# Side-chain substitutions in a minibinder against a PilZ domain protein

The target is a bacterial PilZ domain protein.

Target sequence: MVEKRKTGRSKKRLSLRFGTDTPSRLAFTEDVSPRGLFIKTTNLCPPGTLIQIELELPDSEPVFLEGMVRWSKKVPPQVIHLVRKSGMGIKITQFIAGEERYRRFIDELRRTP

The site centers on a target strand carrying R70, W71 and S72, and on the mostly loop-like stretch from K73 to K85. Basic residues (K73, K74, R84, K85) flank a hydrophobic run (V75, P76, V79, L82, V83). The binder, a helical protein of 70 residues, meets this surface mainly with helices 1 and 3.

Starting binder: DDLFYRIDQLFYQQYQRLLRLLAAAGGTVEEYAEQEDEEDESAPARVFRALRALIRAHEAFFDFMERHHQ

Nothing here has been assayed; all structures and binding effects are model predictions. Each variant is built on and compared with the best design so far, called the template. Substitutions are always in the binder.

## E59D

E59, in helix 3, forms salt bridges with the target's K73 and R84 and hydrogen-bonds to the R84 backbone. With E59D installed, the design is predicted to be a superior binder, and it becomes the template. Aspartate keeps the K73 bridge and the backbone bond, but now packs against R84 without bridging to it. The shorter side chain may hold its charge in place at less cost in flexibility.

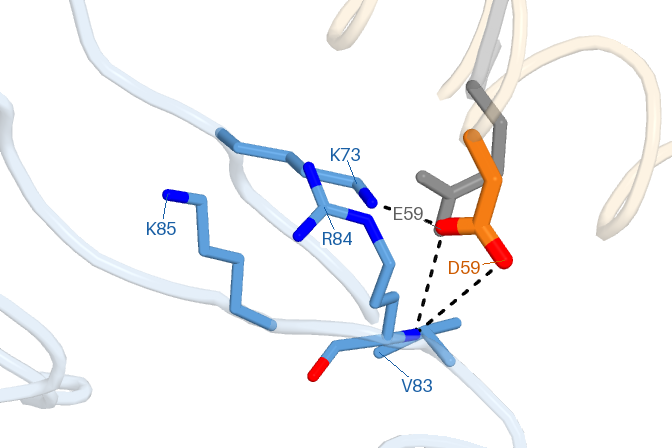
E59D beside target K73, V83, R84 and K85, with the old side chain gray, the new one orange and target residues blue. Only one of the repeated predictions is pictured each time, with dashes for its possible hydrogen bonds; the text goes by what most predictions agree on, which may be fewer bonds.

## Y15F + L19K

In helix 1, Y15 rests on target V75, P76 and V79, and L19 on P76 and Q78. Introducing Y15F + L19K sharply decreases predicted affinity, so the template stays. The variant cannot be placed on the target with confidence. Losing the hydroxyl or bringing a charge to a hydrophobic patch could each be responsible.

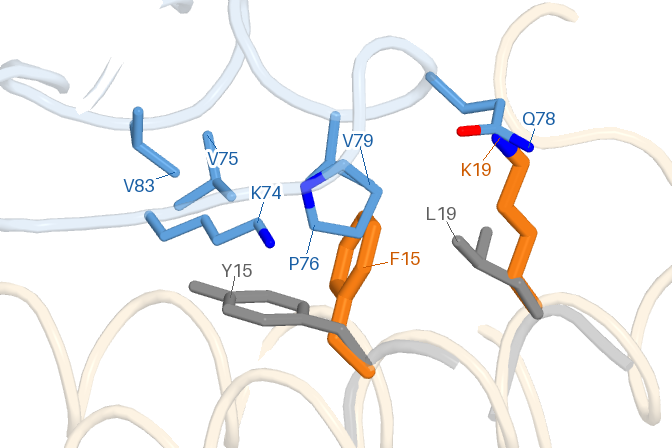
Y15F + L19K, laid onto the earlier pose, with target K74, V75, P76, Q78, V79 and V83.

## D1S + H69F

The N-terminal D1 grazes target R70, while H69, at the end of helix 3, has no persistent contact in this template. Predicted binding by the D1S + H69F variant surpasses that of the template, and both substitutions are carried forward. S1 makes no lasting contact, and F69 hydrogen-bonds to R70 through its backbone. That bond needs no particular side chain, so neither the cause nor the responsible substitution is clear.

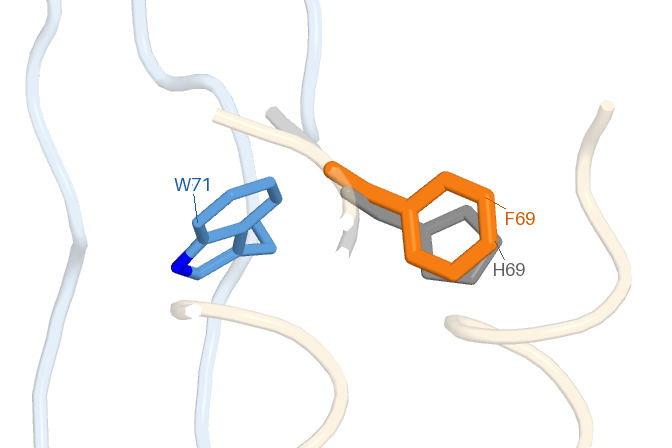
H69F near target W71.

## L51I

L51, in helix 3, lies against target V79. With L51I installed, the design is expected to be an equivalent binder, and leucine is retained. Isoleucine only brushes V79, suggesting that this contact can loosen at little cost.

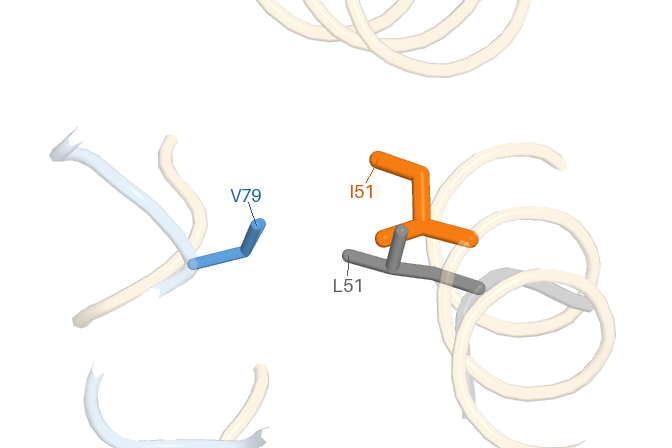
L51I beside target V79.

## R52A + I55L

In helix 3, R52 skims target L82, and I55 packs against L82 and V83. Introducing R52A + I55L lowers computed affinity, and the pair is dropped. A52 has no stable contact, while L55 keeps both partners and adds V79. Elsewhere, D59 loses its bond to the R84 backbone, which may outweigh both the added packing and the relief of a like-charge approach between binder E66 and target D31.

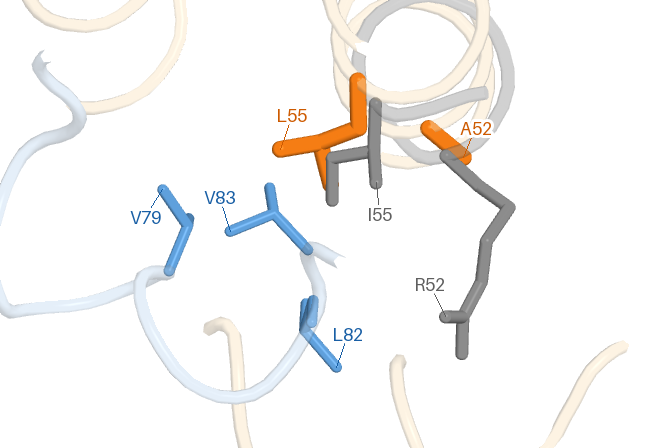
R52A + I55L with target V79, L82 and V83.

## Y15S + F62N

Y15 covers target V75, P76 and V79, and F62, in helix 3, contacts target F38, W71, K73 and K85. Modelled binding by the Y15S + F62N variant trails far behind that of the template, which stands. No reliable pose emerges. Two aromatic rings give way to small polar groups at once, so the loss cannot be assigned to either position.

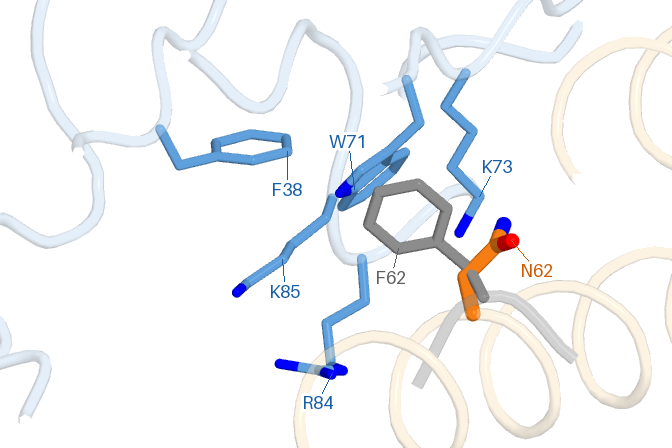
F62N among target F38, W71, K73, R84 and K85.

## F62G

This substitution removes the ring that lies against target F38, W71, K73 and K85. With F62G installed, the design is predicted to be a far superior binder, and it becomes the template. G62 hardly reaches W71 and K73, and Y15 slips off V75, but F69 now packs on target R70 and W71.

Glycine is usually costly in a helix, so the gain is instructive. My reading is that the bulky ring keeps the end of helix 3 from settling against the target strand.

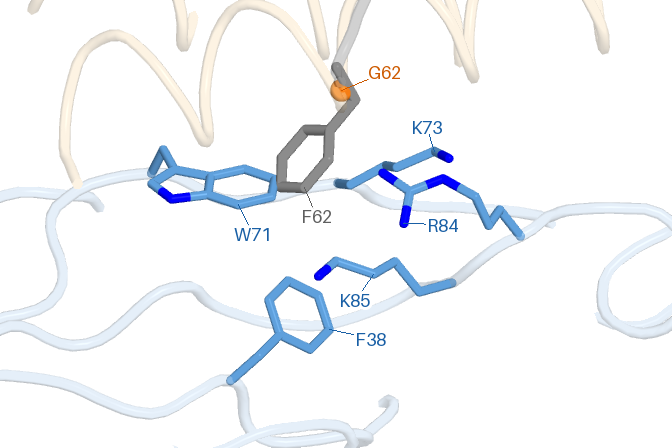
F62G with target F38, W71, K73, R84 and K85.

## D8Q

D8, in helix 1, packs against target K73 and hydrogen-bonds to the K74 backbone. Introducing D8Q greatly decreases predicted affinity, and aspartate stays. Glutamine gives up both contacts and rests on S72. Y15 regains V75, but V29, in binder helix 2, leaves target V79. A longer, neutral side chain probably suits neither the backbone geometry nor the neighboring lysines.

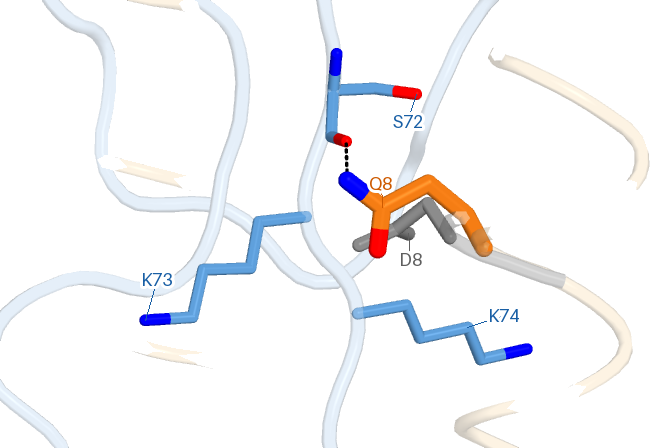
D8Q beside target S72, K73 and K74.

## M65W

M65, in helix 3, lies on target W71. Computed binding by the M65W variant falls well short of the template's, so it is set aside. W65 still contacts W71, and binder F4 joins it, but F69 loses both R70 and W71. As at position 62, a large ring appears to keep the helix end from seating.

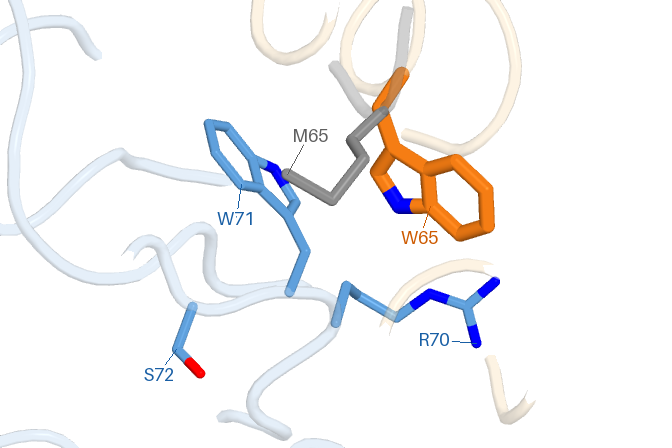
M65W against target R70, W71 and S72.

## H58Q + D59H

H58, in helix 3, packs on target K73, while D59 bridges to K73 and engages R84. With H58Q + D59H installed, the design is predicted to be a much inferior binder and is not kept. Q58 stays on K73 and bonds to the K74 backbone, while D8 loses both of those contacts. H59 hydrogen-bonds to K73 and touches K85, but the salt bridge and its R84 contacts are gone. Displacing D8 and removing the charge at 59 are both plausible causes.

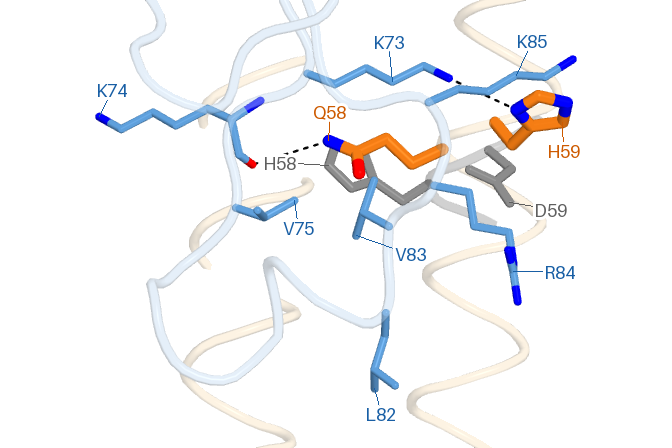
H58Q + D59H with target K73, K74, V75, L82, V83, R84 and K85.

## Y15W

In the current template, Y15 sits on target P76 and V79. Introducing Y15W is expected to reduce affinity steeply, and tyrosine remains. Tryptophan contacts V75 and P76 but misses V79, and binder Y5 comes off target P46. The larger ring may shift helix 1.

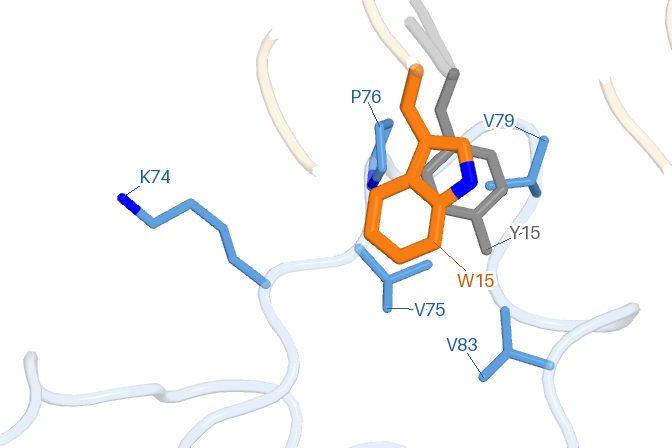
Y15W beside target K74, V75, P76, V79 and V83.

## Y15L + F69W

Y15 contacts target P76 and V79, and F69 lies on target R70 and W71. Predicted binding by the Y15L + F69W variant is far weaker than that of the template, which is unchanged. L15 reaches only P76, and W69 keeps R70 but trades W71 for G89. Binder L19 and I55 pick up V79 as L51 releases it. Each new side chain abandons a hydrophobic partner, so either could be to blame.

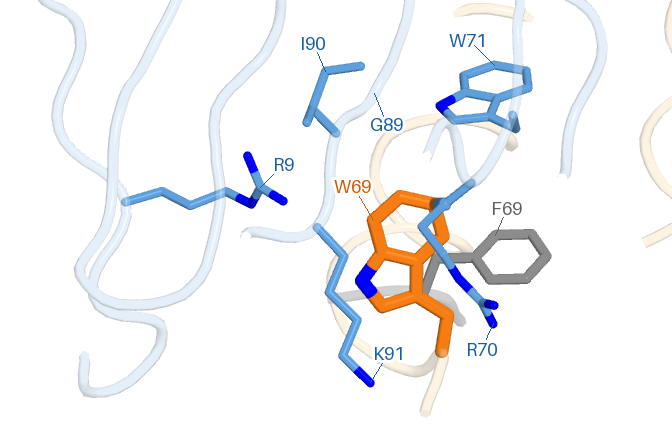
F69W with target R9, R70, W71, G89, I90 and K91.

## D8N

Asparagine keeps the size of D8, which contacts target K73 and the K74 backbone, but removes its charge. With D8N installed, the design is modelled as an inferior binder, and D8 stays. N8 bonds to the S72 backbone instead, and V29 again leaves V79; small gains elsewhere do not compensate. Both amides drift to S72, which suggests that the carboxylate holds this position by the lysines.

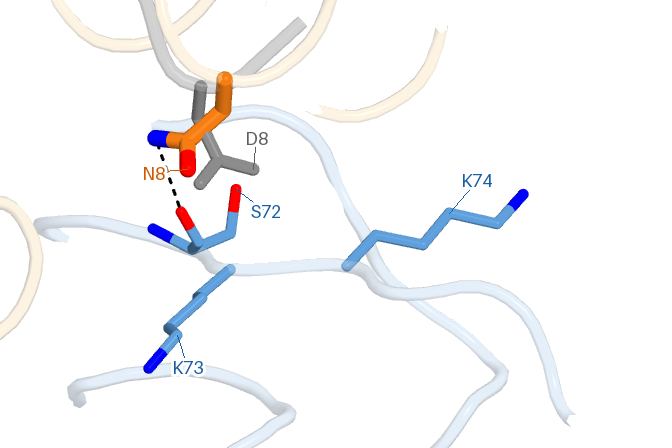
D8N beside target S72, K73 and K74.

## H58E

H58 rests against target K73. Introducing H58E markedly decreases predicted affinity, so histidine is kept. E58 packs on K73 without forming a salt bridge, while Y5 loses P46, V29 loses V79 and D59 loses its R84 backbone bond. With D8 and D59 already around this lysine, another carboxylate may repel its neighbors more than it attracts the target.

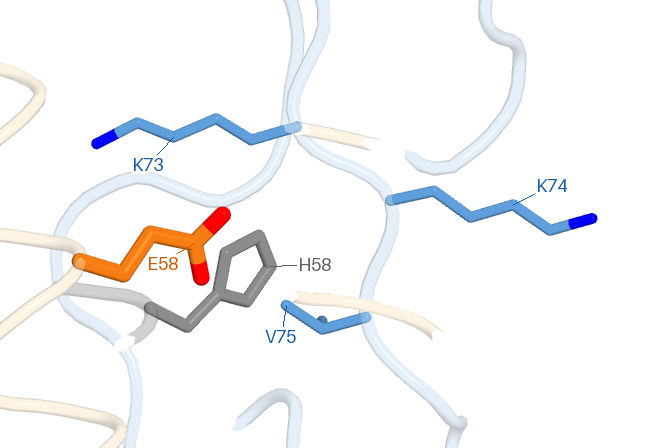
H58E near target K73, K74 and V75.

## D63N

D63, in helix 3, forms a salt bridge with target R84. Computed binding by the D63N variant resembles that of the template, and the substitution is not adopted. N63 hydrogen-bonds to R84, and binder Q70 gains a contact with target T7. A neutral polar partner seems sufficient here.

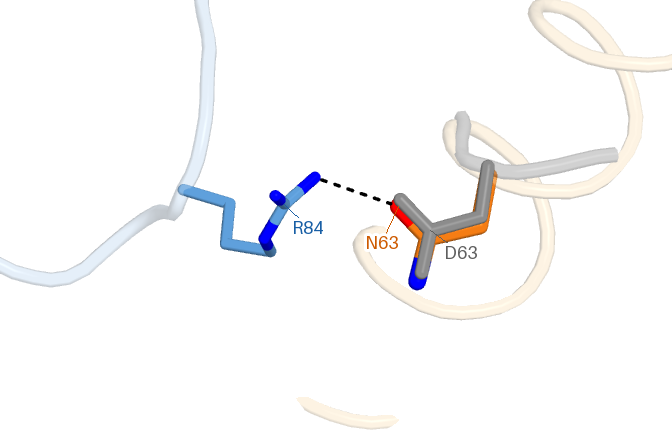
D63N beside target R84.

## L51M + F69I

L51 touches target V79, and F69 covers target R70 and W71. With L51M + F69I installed, the design is predicted to be a far poorer binder, and the template holds. Both new residues keep the same partners. Y5 loses P46 and V29 loses V79, although L19 and I55 gain V79. Isoleucine may cover R70 and W71 less well than a flat ring, but the contacts do not settle the cause.

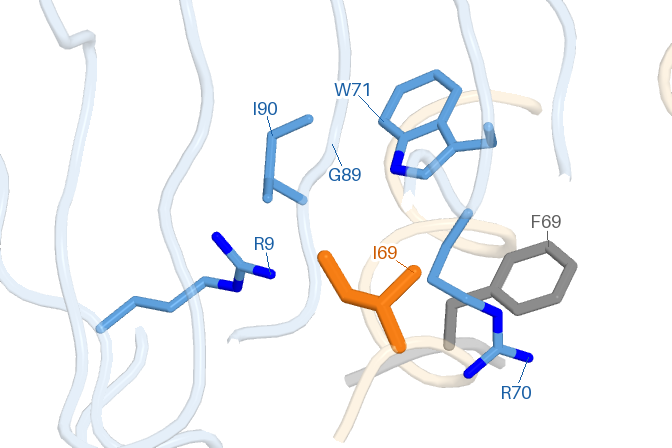
F69I with target R9, R70, W71, G89 and I90.

## What the target wants from a binder

The best design carries D1S + E59D + F62G + H69F. It is predicted to bind far better than the starting design, with a confidently modelled interface.

Final binder: SDLFYRIDQLFYQQYQRLLRLLAAAGGTVEEYAEQEDEEDESAPARVFRALRALIRAHDAFGDFMERHFQ

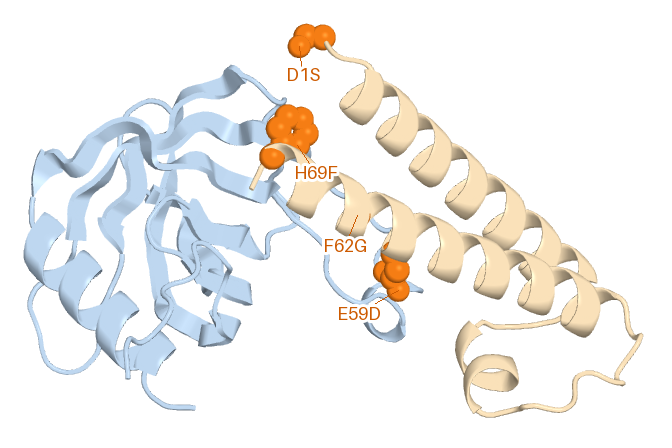
The final complex, with the target pale blue, the binder pale orange and side chains that differ from the start as orange spheres.

At the target's basic residues, the predictions favor short, well-placed acids: D8 by K73 and the K74 backbone, and D59 between K73 and R84. They disfavor amides at binder position 8 and an extra acid at 58, where histidine does best among the residues tried. Position 63 accepts aspartate or asparagine.

Over the target's hydrophobic run, they favor tyrosine at 15. Every variant replacing it fares much worse, though only Y15W isolates the position. Binder Y12, L19, V29, A33, L51 and I55 complete this surface, with 51 tolerating isoleucine. Y5 on target P46 and P47 and E66 by target R9 and K85 add contacts that no substitution tests directly.

Around target R70 and W71, the predictions favor leaving room: glycine over phenylalanine at 62 and methionine over tryptophan at 65. F69 can then lie against both target residues, although its own contribution is never isolated. The thing to avoid here is bulk that adds a local contact but seems to keep the rest of the helix from seating.